Scientist: The target is a rhodanese domain-containing protein from Bdellovibrionota: MWKVINAIIVRKKITAFKNMNAIIIDVRTKEEFQTSSNPNSKNIPLDLIEANLKNFDPNKPIIVCCRSGHRSGIAAKIIRKHGFQKVLNGGPWQNTK

The starting antibody Fv, numbered sequentially along each chain, is: VH: EVQLQQSGAELVKPGASVKLSCTASGFTLTKYITHWVKQRPEQGLEWIGRIVTYNGNTKYDPKFQGKATITADTSSNTAYLQLSSLTSEDTAVYYCARGATPRYWGQGTTLTVSS VL: DIVLTQSQKFMSTSVGDRVSVTCKASQNIYFDLAWYQQKPGQSPKALIYSATNRHSGVPDRFTGSGSGTDFTLTISNVQSEDLAEYFCQQDLTDPYTFGGGTKLEIK

Predicted starting complex, target first:
């Protein structure tokens, strides 16, 4: 019950971010991404996320995702520390479809 | 190899200003957050502030507002910490560190403020 | 400011032992805690980020645990080179703050 409610809440937030034309970043490894991923997402593995942030508009909404939400939680924190205004941890990448 | 090379030890008089440097090698400074941290034996480690070099965004601990100024020069791949109106309380080792939760640390610069 | 308290300032142990260094936060900081090792005369070395994640190159005998307000760095099979001071640090909110440190002595 609680896990189902949390998934619904996260998907509502994802929909709101998508309506604002958010960029979807999948922070899984290249190999994980190539195996199965949201085709509308961009793959930037977690260890490369900070090095790539200067190329993004800090006002553009960003959704980050991974396998379970753990890596994307770390990524979301890094992105927010760089001054990005709207950042959502979308959890598992399947939530972003 | 990721390295942060800090400027050498400084001996300065009270009331003066000093500018400490931190030069990045093995990475481009503009891609990462650079932090400055003060260390004194009895007060431990104190976060001074940080800079996001590609947009110049800085944040400081309120205790260092007006004391510290953090800047960067992207052409020289170097971050700076300027300390003004020096007192004996500014005697410390100063570190620069890279990353959002800083991981890589410079070797430290010893600042001694003495009359 | 978030205060981090390391209640043990000094700890003494022997090679092969298991020790735990504790850190208590003045408010919920979730998982936003890092651990650093500082050997005499050296700069801090990052060990753990986000409470439980080891940085690459850190020996697996170093383990971070806890969340919320109570955190632990555990060193299993202590080695002589683990002689150092250990600091926790929170990065939930500005200003980032550090614990007072725990000096580990090896007999």
């Amino acid at each position: 019950m609680w896990k189902v409610i949390n998934a619904i809440i996260v998907r509502k937030k994802i929909t709101a971010f998508k309506n604002m034309n958010a960029i979807i970043i999948d922070v899984r490894t290249k190999e994980e991404f190539q195996t199965s991923s949201n085709p509308n997402s961009k793959n930037i593995p977690l260890d490369l996320i900070e090095a790539n942030l200067k190329n993004f508009d800090p006002n553009k909404p960003i959704i980050v995702c991974c396998r379970s939400g753990h890596r994307s939680g770390i990524a979301a924190k890094i992105i927010r520390k760089h001054g990005f205004q709207k950042v959502l941890n979308g959890g598992p990448w399947q939530n972003t479809k | 190899e990721v390295q942060l090379q800090q400027s050498g030890a400084e001996l300065v008089k009270p009331g003066a200003s000093v500018k400490l440097s931190c030069t990045a090698s093995g990475f481009t400074l503009t891609k990462y957050i650079t932090h400055w941290v003060k260390q004194r034996p009895e007060q431990g480690l104190e976060w001074i502030g940080r800079i996001v070099t590609y947009n110049g965004n800085t944040k400081y601990d309120p205790k260092f507002q007006g004391k510290a100024t953090i800047t960067a020069d992207t052409s020289s791949n170097t971050a700076y910490l300027q300390l003004s109106s020096l007192t004996s309380e500014d005697t410390a080792v100063y570190y620069c560190a890279r990353g959002a939760t800083p991981r890589y640390w410079g070797q430290g610069t010893t600042l001694t403020v003495s009359s | 400011d978030i205060v981090l308290t390391q209640s043990q300032k000094f700890m003494s142990t022997s090679v092969g032992d298991r020790v735990s260094v504790t850190c208590k936060a003045s408010q919920n900081i979730y998982f936003d805690l890092a651990w650093y090792q500082q050997k005499p005369g050296q700069s801090p070395k990052a060990l753990i980020y986000s409470a439980t994640n080891r940085h690459s190159g850190v020996p697996d005998r170093f383990t971070g645990s806890g969340s919320g307000t109570d955190f632990t760095l555990t060193i299993s099979n202590v080695q002589s080179e683990d002689l150092a001071e250990y600091f926790c640090q929170q990065d939930l909110t500005d200003p980032y703050t550090f614990g007072g440190g725990t000096k580990l002595e090896i007999k």

Colleague: Every structure and binding outcome here is a prediction, with no experimental measurement behind it.

Scientist: With H: and L: marking the binder's heavy and light chains, and target residues unprefixed, would H:threonine 30 to aspartate be preferred over the starting design?

Colleague: Yes, it is predicted to bind better and becomes the incumbent. In CDR-H1, H:Thr30 only grazes Lys54, whereas H:Asp30 packs against it and forms a salt bridge. That closer fit plausibly helps, although H:Ala100 loses a backbone hydrogen bond to Lys81.

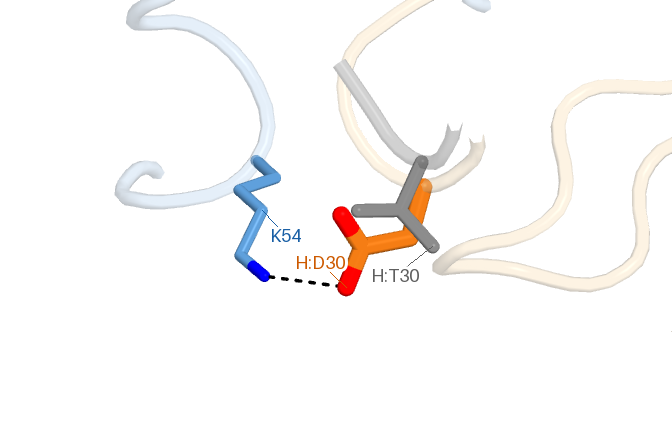
H:threonine 30 to aspartate beside Lys54, with the old side chain gray, the new one orange and the target blue. Each close-up shows one of several predicted models, with close polar atoms joined by dashes; the text counts only contacts that most of the models share.

Scientist: How do you rate H:tyrosine 54 to phenylalanine?

Colleague: Most likely very harmful, so the incumbent stays. H:Tyr54, in CDR-H2, rests against Lys54 and hydrogen-bonds to His82. The variant yields no reliable model of the complex. Phenylalanine lacks only the hydroxyl, which suggests that this group helps anchor the loop.

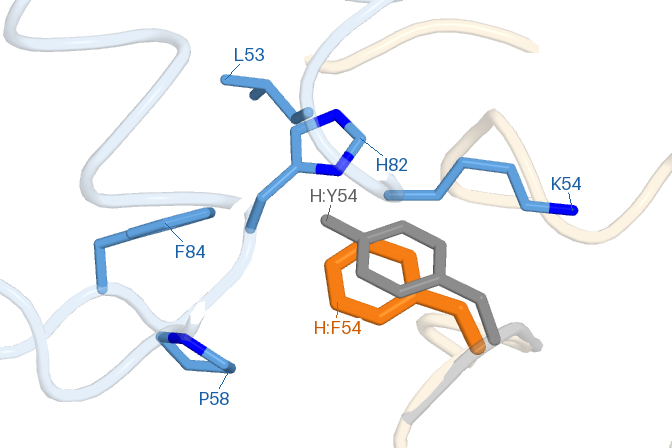
H:tyrosine 54 to phenylalanine near Leu53, Lys54, His82 and Phe84.

Scientist: True or false: the H:tyrosine 32 to asparagine variant and the incumbent bind about equally?

Colleague: False; it is predicted to bind far worse and is dropped. H:Tyr32 in CDR-H1 lies against Glu50 and Ala51, and with asparagine the binder cannot be placed confidently. A short, polar side chain probably cannot cover that stretch of helix as the ring does.

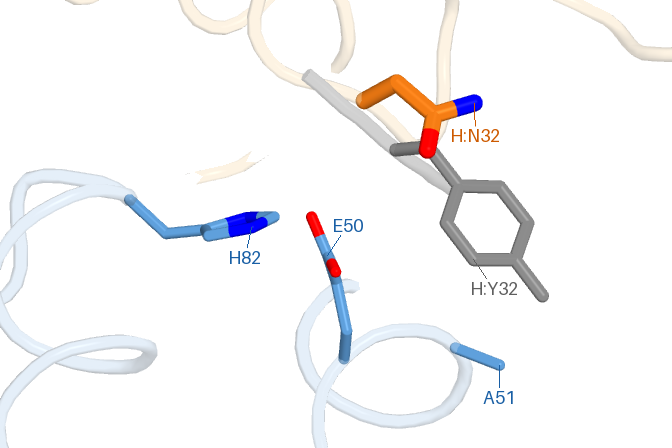
H:tyrosine 32 to asparagine near Glu50, Ala51 and His82.

Scientist: Would H:aspartate 30 to serine engage the target better than the incumbent?

Colleague: No, the incumbent has the stronger predicted binding and stays. Serine hydrogen-bonds to Lys54 but gives up aspartate's packing and salt bridge. A small hydroxyl side chain seems a poorer match here.

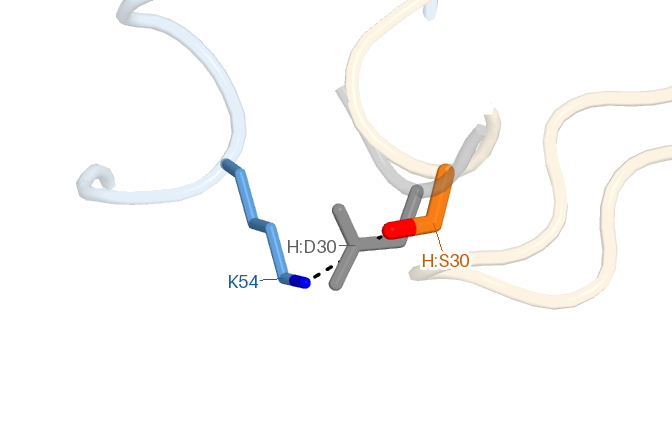
H:aspartate 30 to serine beside Lys54.

Scientist: What is your rating for H:valine 52 to isoleucine together with L:phenylalanine 31 to glutamate?

Colleague: Beneficial, most likely, and both edits carry forward. In CDR-H2, H:Val52 only brushes Lys81 and His82, while the larger H:Ile52 packs against His82. In CDR-L1, L:Phe31 has no lasting target contact, and L:Glu31 just reaches Lys77. Better filling and a negative charge near lysine could each help, but the pair does not separate them.

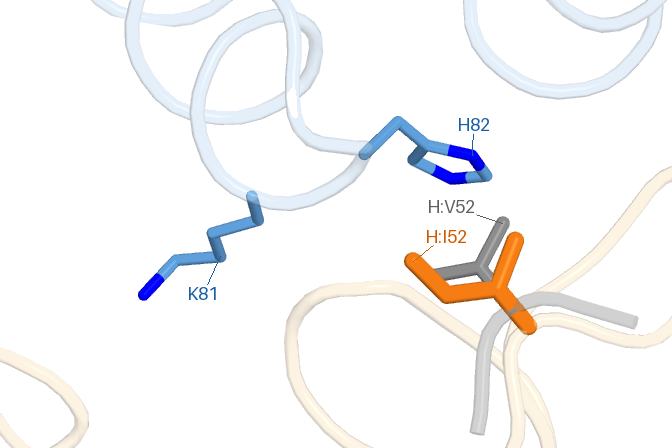
H:valine 52 to isoleucine near Lys81 and His82.

Scientist: Suppose I claim that H:arginine 50 to glycine with H:glycine 99 to threonine leaves binding about equal. True or false?

Colleague: False; predicted binding is far worse, and we keep the incumbent. H:Arg50 in CDR-H2 barely meets Lys81, and H:Gly99 in CDR-H3 barely meets Glu50, yet the variant has no trustworthy bound structure. Such light contacts do not explain the result. Removing a large side chain or replacing a glycine could each disturb the loops.

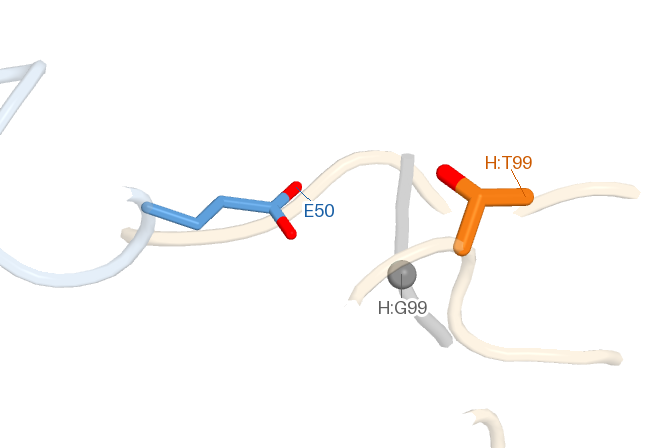
H:glycine 99 to threonine beside Glu50.

Scientist: Would you favor H:alanine 100 to tyrosine over the incumbent?

Colleague: No, the incumbent is predicted to bind far better and remains. H:Ala100 in CDR-H3 makes a backbone hydrogen bond to Glu50 and packs against Ile78 and Lys81. Tyrosine keeps these and also reaches Lys77, but H:Tyr54 stops packing on His82 and L:Asp91 loses its salt bridge with Lys81. I infer that the ring is too bulky and unsettles the surrounding fit.

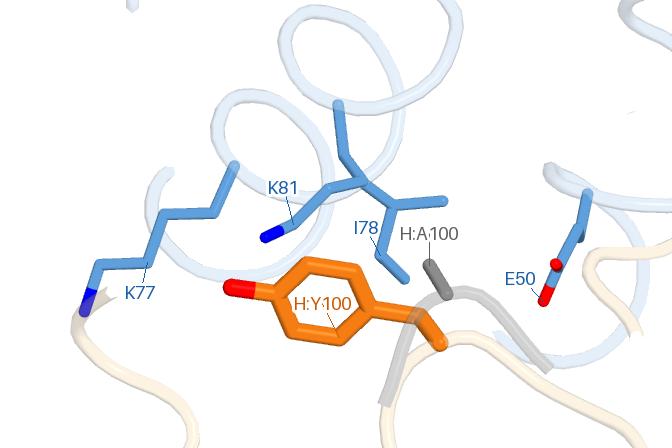
H:alanine 100 to tyrosine among Glu50, Lys77, Ile78 and Lys81.

Scientist: Rate H:lysine 31 to arginine combined with H:threonine 101 to leucine.

Colleague: Most likely beneficial, making this the new incumbent. In CDR-H1, H:Lys31 lies against Ala51 and Lys54; arginine keeps the Ala51 packing and hydrogen-bonds to its backbone. In CDR-H3, H:Thr101 hardly touches Lys81, while leucine settles against Lys77 and Ile78, a reasonable home for a nonpolar side chain. L:Asp91 also switches its salt bridge from Lys81 to Lys77, and L:Tyr96 now packs on Lys81. Either edit could contribute.

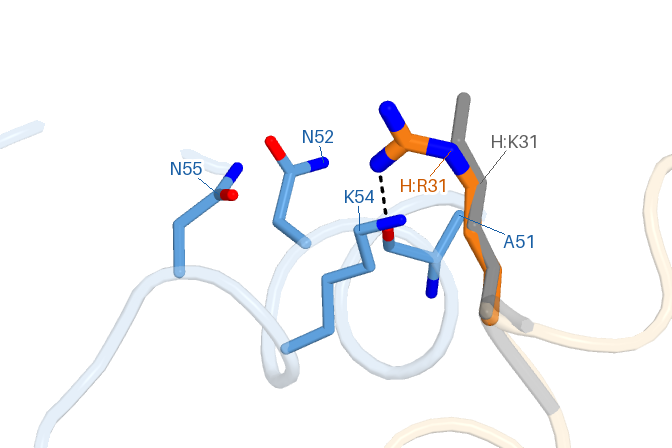
H:lysine 31 to arginine near Ala51, Asn52, Lys54 and Asn55.

Scientist: True or false: with H:arginine 31 to serine and L:threonine 93 to alanine, the variant and the incumbent bind about equally?

Colleague: True, according to the predictions, so the incumbent stays. H:Ser31 still packs on Ala51 and trades the bond to its backbone for one to Lys54, while H:Asp30 loses its packing on that lysine. L:Thr93, in CDR-L3, only skims Lys81, as does alanine. Arginine therefore seems replaceable, at least in this combination.

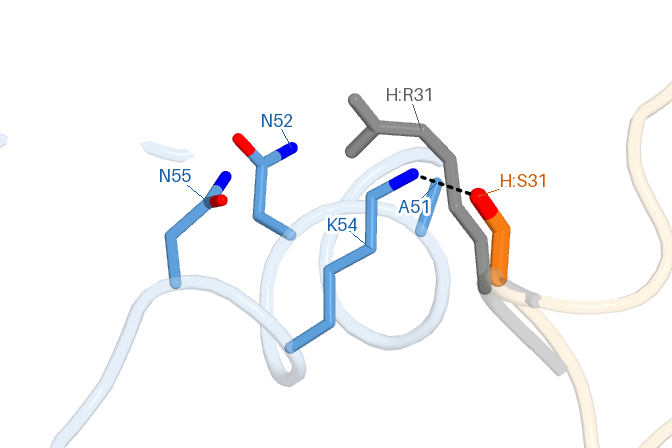
H:arginine 31 to serine near Ala51, Asn52, Lys54 and Asn55.

Scientist: Would H:aspartate 30 to glutamine plus L:aspartate 32 to glutamine be preferred over the incumbent?

Colleague: No, the incumbent is expected to bind better and is retained. H:Gln30 barely reaches Lys54, losing the packing and salt bridge. In CDR-L1, L:Gln32 still packs on Lys77, but a hydrogen bond replaces aspartate's salt bridge. H:Arg31 and L:Asp91 gain packing on Lys54 and Lys81 respectively, and L:Tyr96 swaps packing on Lys81 for a hydrogen bond. These shifts apparently do not compensate, though the cost cannot be assigned to one edit.

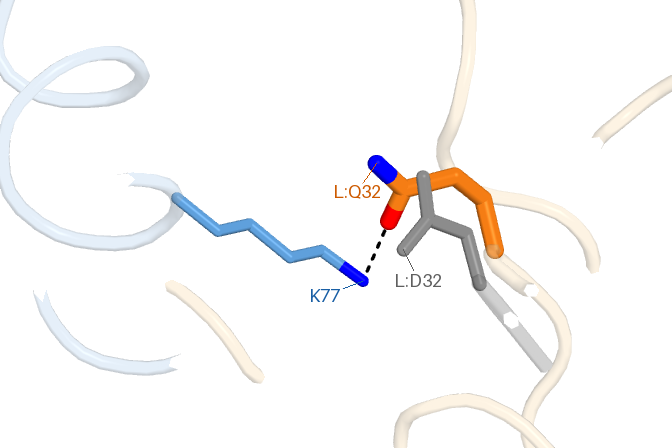
L:aspartate 32 to glutamine beside Lys77.

Scientist: How does L:tyrosine 49 to threonine rate?

Colleague: Neutral, most likely, and it is not adopted. L:Tyr49 is a framework residue resting on Ile74. Threonine makes no steady contact, but L:Asn53 in CDR-L2 now packs against Ile74, which may make up for the missing ring.

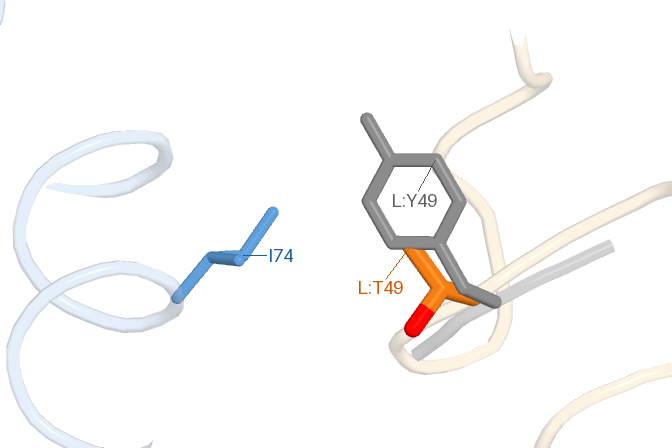
L:tyrosine 49 to threonine beside Ile74.

Scientist: The claim is that L:aspartate 32 to glycine with L:aspartate 91 to threonine binds about as well as the incumbent. True or false?

Colleague: False; its computed binding is far worse, and the incumbent stands. Both aspartates pack against Lys77 and form salt bridges with it. L:Gly32 scarcely touches it, and L:Thr91 in CDR-L3 keeps only the backbone hydrogen bond to Lys81. H:Leu101 loses its packing on Lys77 too. Stripping this lysine of its acidic partners and surrounding packing is the likely cause.

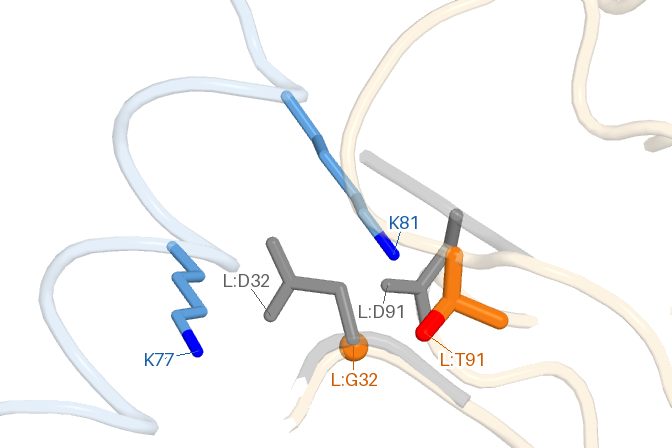
L:aspartate 91 to threonine and L:aspartate 32 to glycine near Lys77 and Lys81.

Scientist: Does H:isoleucine 33 to phenylalanine with H:glycine 99 to threonine beat the incumbent?

Colleague: No, it is predicted to bind far worse and is discarded. H:Ile33 in CDR-H1 bonds to Glu50 through its backbone and packs on Lys81 and His82, while H:Gly99 lightly touches Glu50. No dependable pose emerges for the variant. Phenylalanine may crowd the helix. H:Thr99 also appears in the earlier pair that loses its pose, making it a suspect, but it is never tried alone.

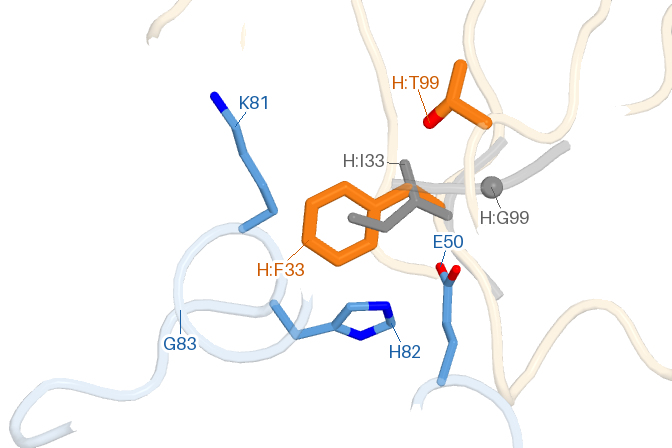
H:isoleucine 33 to phenylalanine and H:glycine 99 to threonine, overlaid on the earlier design's pose near Glu50, Lys81 and His82.

Scientist: How would you rate H:arginine 31 to glutamate alongside H:tyrosine 32 to leucine?

Colleague: Very harmful, most likely, so neither is kept. H:Glu31 loses the bond to the Ala51 backbone but packs on Ala51 and Lys54, forming a salt bridge with the lysine. H:Leu32 keeps tyrosine's contact with Glu50 but not Ala51. Elsewhere, H:Ile33 loses its backbone bond to Glu50, and H:Asp30 and L:Asp32 stop packing on their lysines, while L:Asp91 and L:Tyr96 gain polar contacts with Lys81. Given the asparagine result at H:32, I suspect the missing ring, though glutamate may share responsibility.

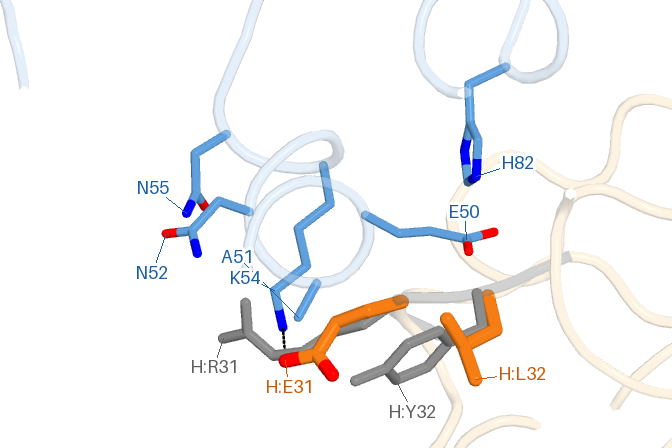
H:arginine 31 to glutamate and H:tyrosine 32 to leucine near Glu50, Ala51, Lys54 and His82.

Scientist: True or false: the H:aspartate 30 to asparagine variant binds about as well as the incumbent?

Colleague: True, the predictions put them about level, and aspartate stays. Asparagine only grazes Lys54, without the packing or salt bridge, so the contacts do not explain the tie. Aspartate's charge appears dispensable in this design. Its size and shape, which asparagine shares and threonine and serine do not, may matter more.

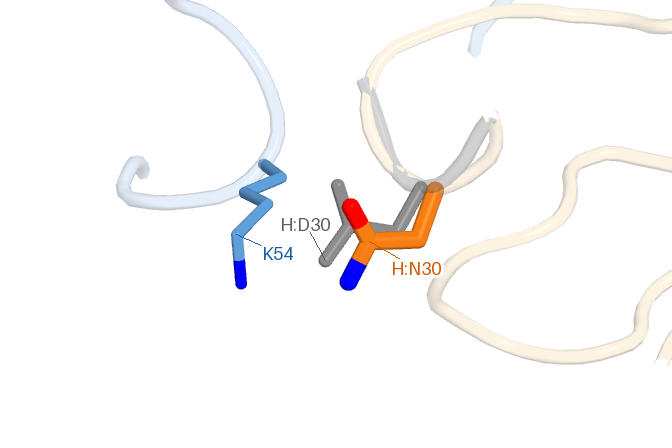
H:aspartate 30 to asparagine beside Lys54.

Scientist: Would H:isoleucine 52 to tyrosine with H:leucine 101 to glutamine be preferred over the incumbent?

Colleague: No, the incumbent is predicted to bind far better and is kept. H:Ile52 packs against His82, and H:Leu101 against Lys77 and Ile78, whereas the variant cannot be positioned with confidence. Tyrosine may be too large beside His82, or glutamine too polar beside Ile78, or both.

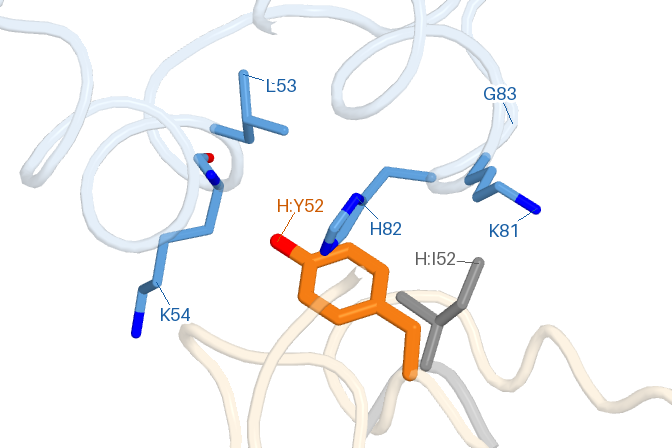
H:isoleucine 52 to tyrosine near Leu53, Lys54, Lys81 and His82.

Scientist: Which design is best overall?

Colleague: The one carrying H:Asp30, H:Arg31, H:Ile52, H:Leu101 and L:Glu31. It has a confidently modelled interface and is predicted to bind far better than the start. Its sequence is: VH: EVQLQQSGAELVKPGASVKLSCTASGFTLDRYITHWVKQRPEQGLEWIGRIITYNGNTKYDPKFQGKATITADTSSNTAYLQLSSLTSEDTAVYYCARGALPRYWGQGTTLTVSS VL: DIVLTQSQKFMSTSVGDRVSVTCKASQNIYEDLAWYQQKPGQSPKALIYSATNRHSGVPDRFTGSGSGTDFTLTISNVQSEDLAEYFCQQDLTDPYTFGGGTKLEIK

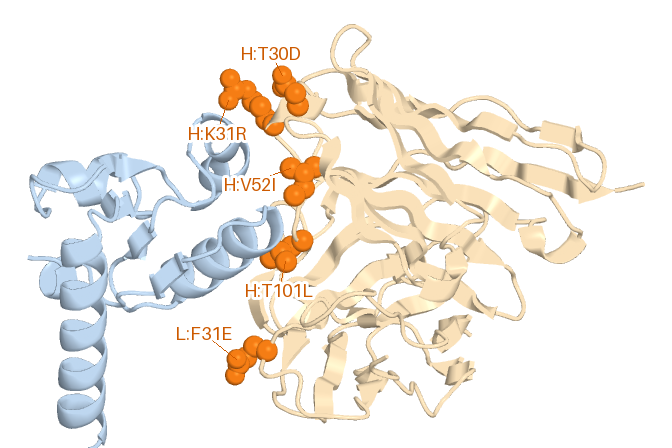
The whole final complex, with the target pale blue, the binder pale orange and the side chains that differ from the start as orange spheres.

Scientist: What does this target want from a binder?

Colleague: The predictions favor a close fit to its helical surface around Glu50 to Lys54 and Lys77 to His82. They favor tyrosine at H:32 over Glu50 and Ala51, and at H:54, where the hydroxyl can bond to His82. H:Ile33 and a small H:Ala100 both offer backbone hydrogen bonds to Glu50. Medium-sized nonpolar side chains appear to suit H:52 against His82 and H:101 against Lys77 and Ile78, though that evidence comes from paired edits. Lys77 is best served by keeping the aspartates at L:32 and L:91, while H:30, beside Lys54, takes aspartate or asparagine. There seems to be more freedom at H:31, L:49 and L:93.

The predictions argue against replacing those heavy-chain tyrosines, removing both acids from Lys77, or putting a bulky ring at H:100. More tentatively, avoid rings at H:33 and H:52, and leave H:Arg50 and H:Gly99 alone. An added contact or salt bridge is no sure gain when the surrounding fit suffers.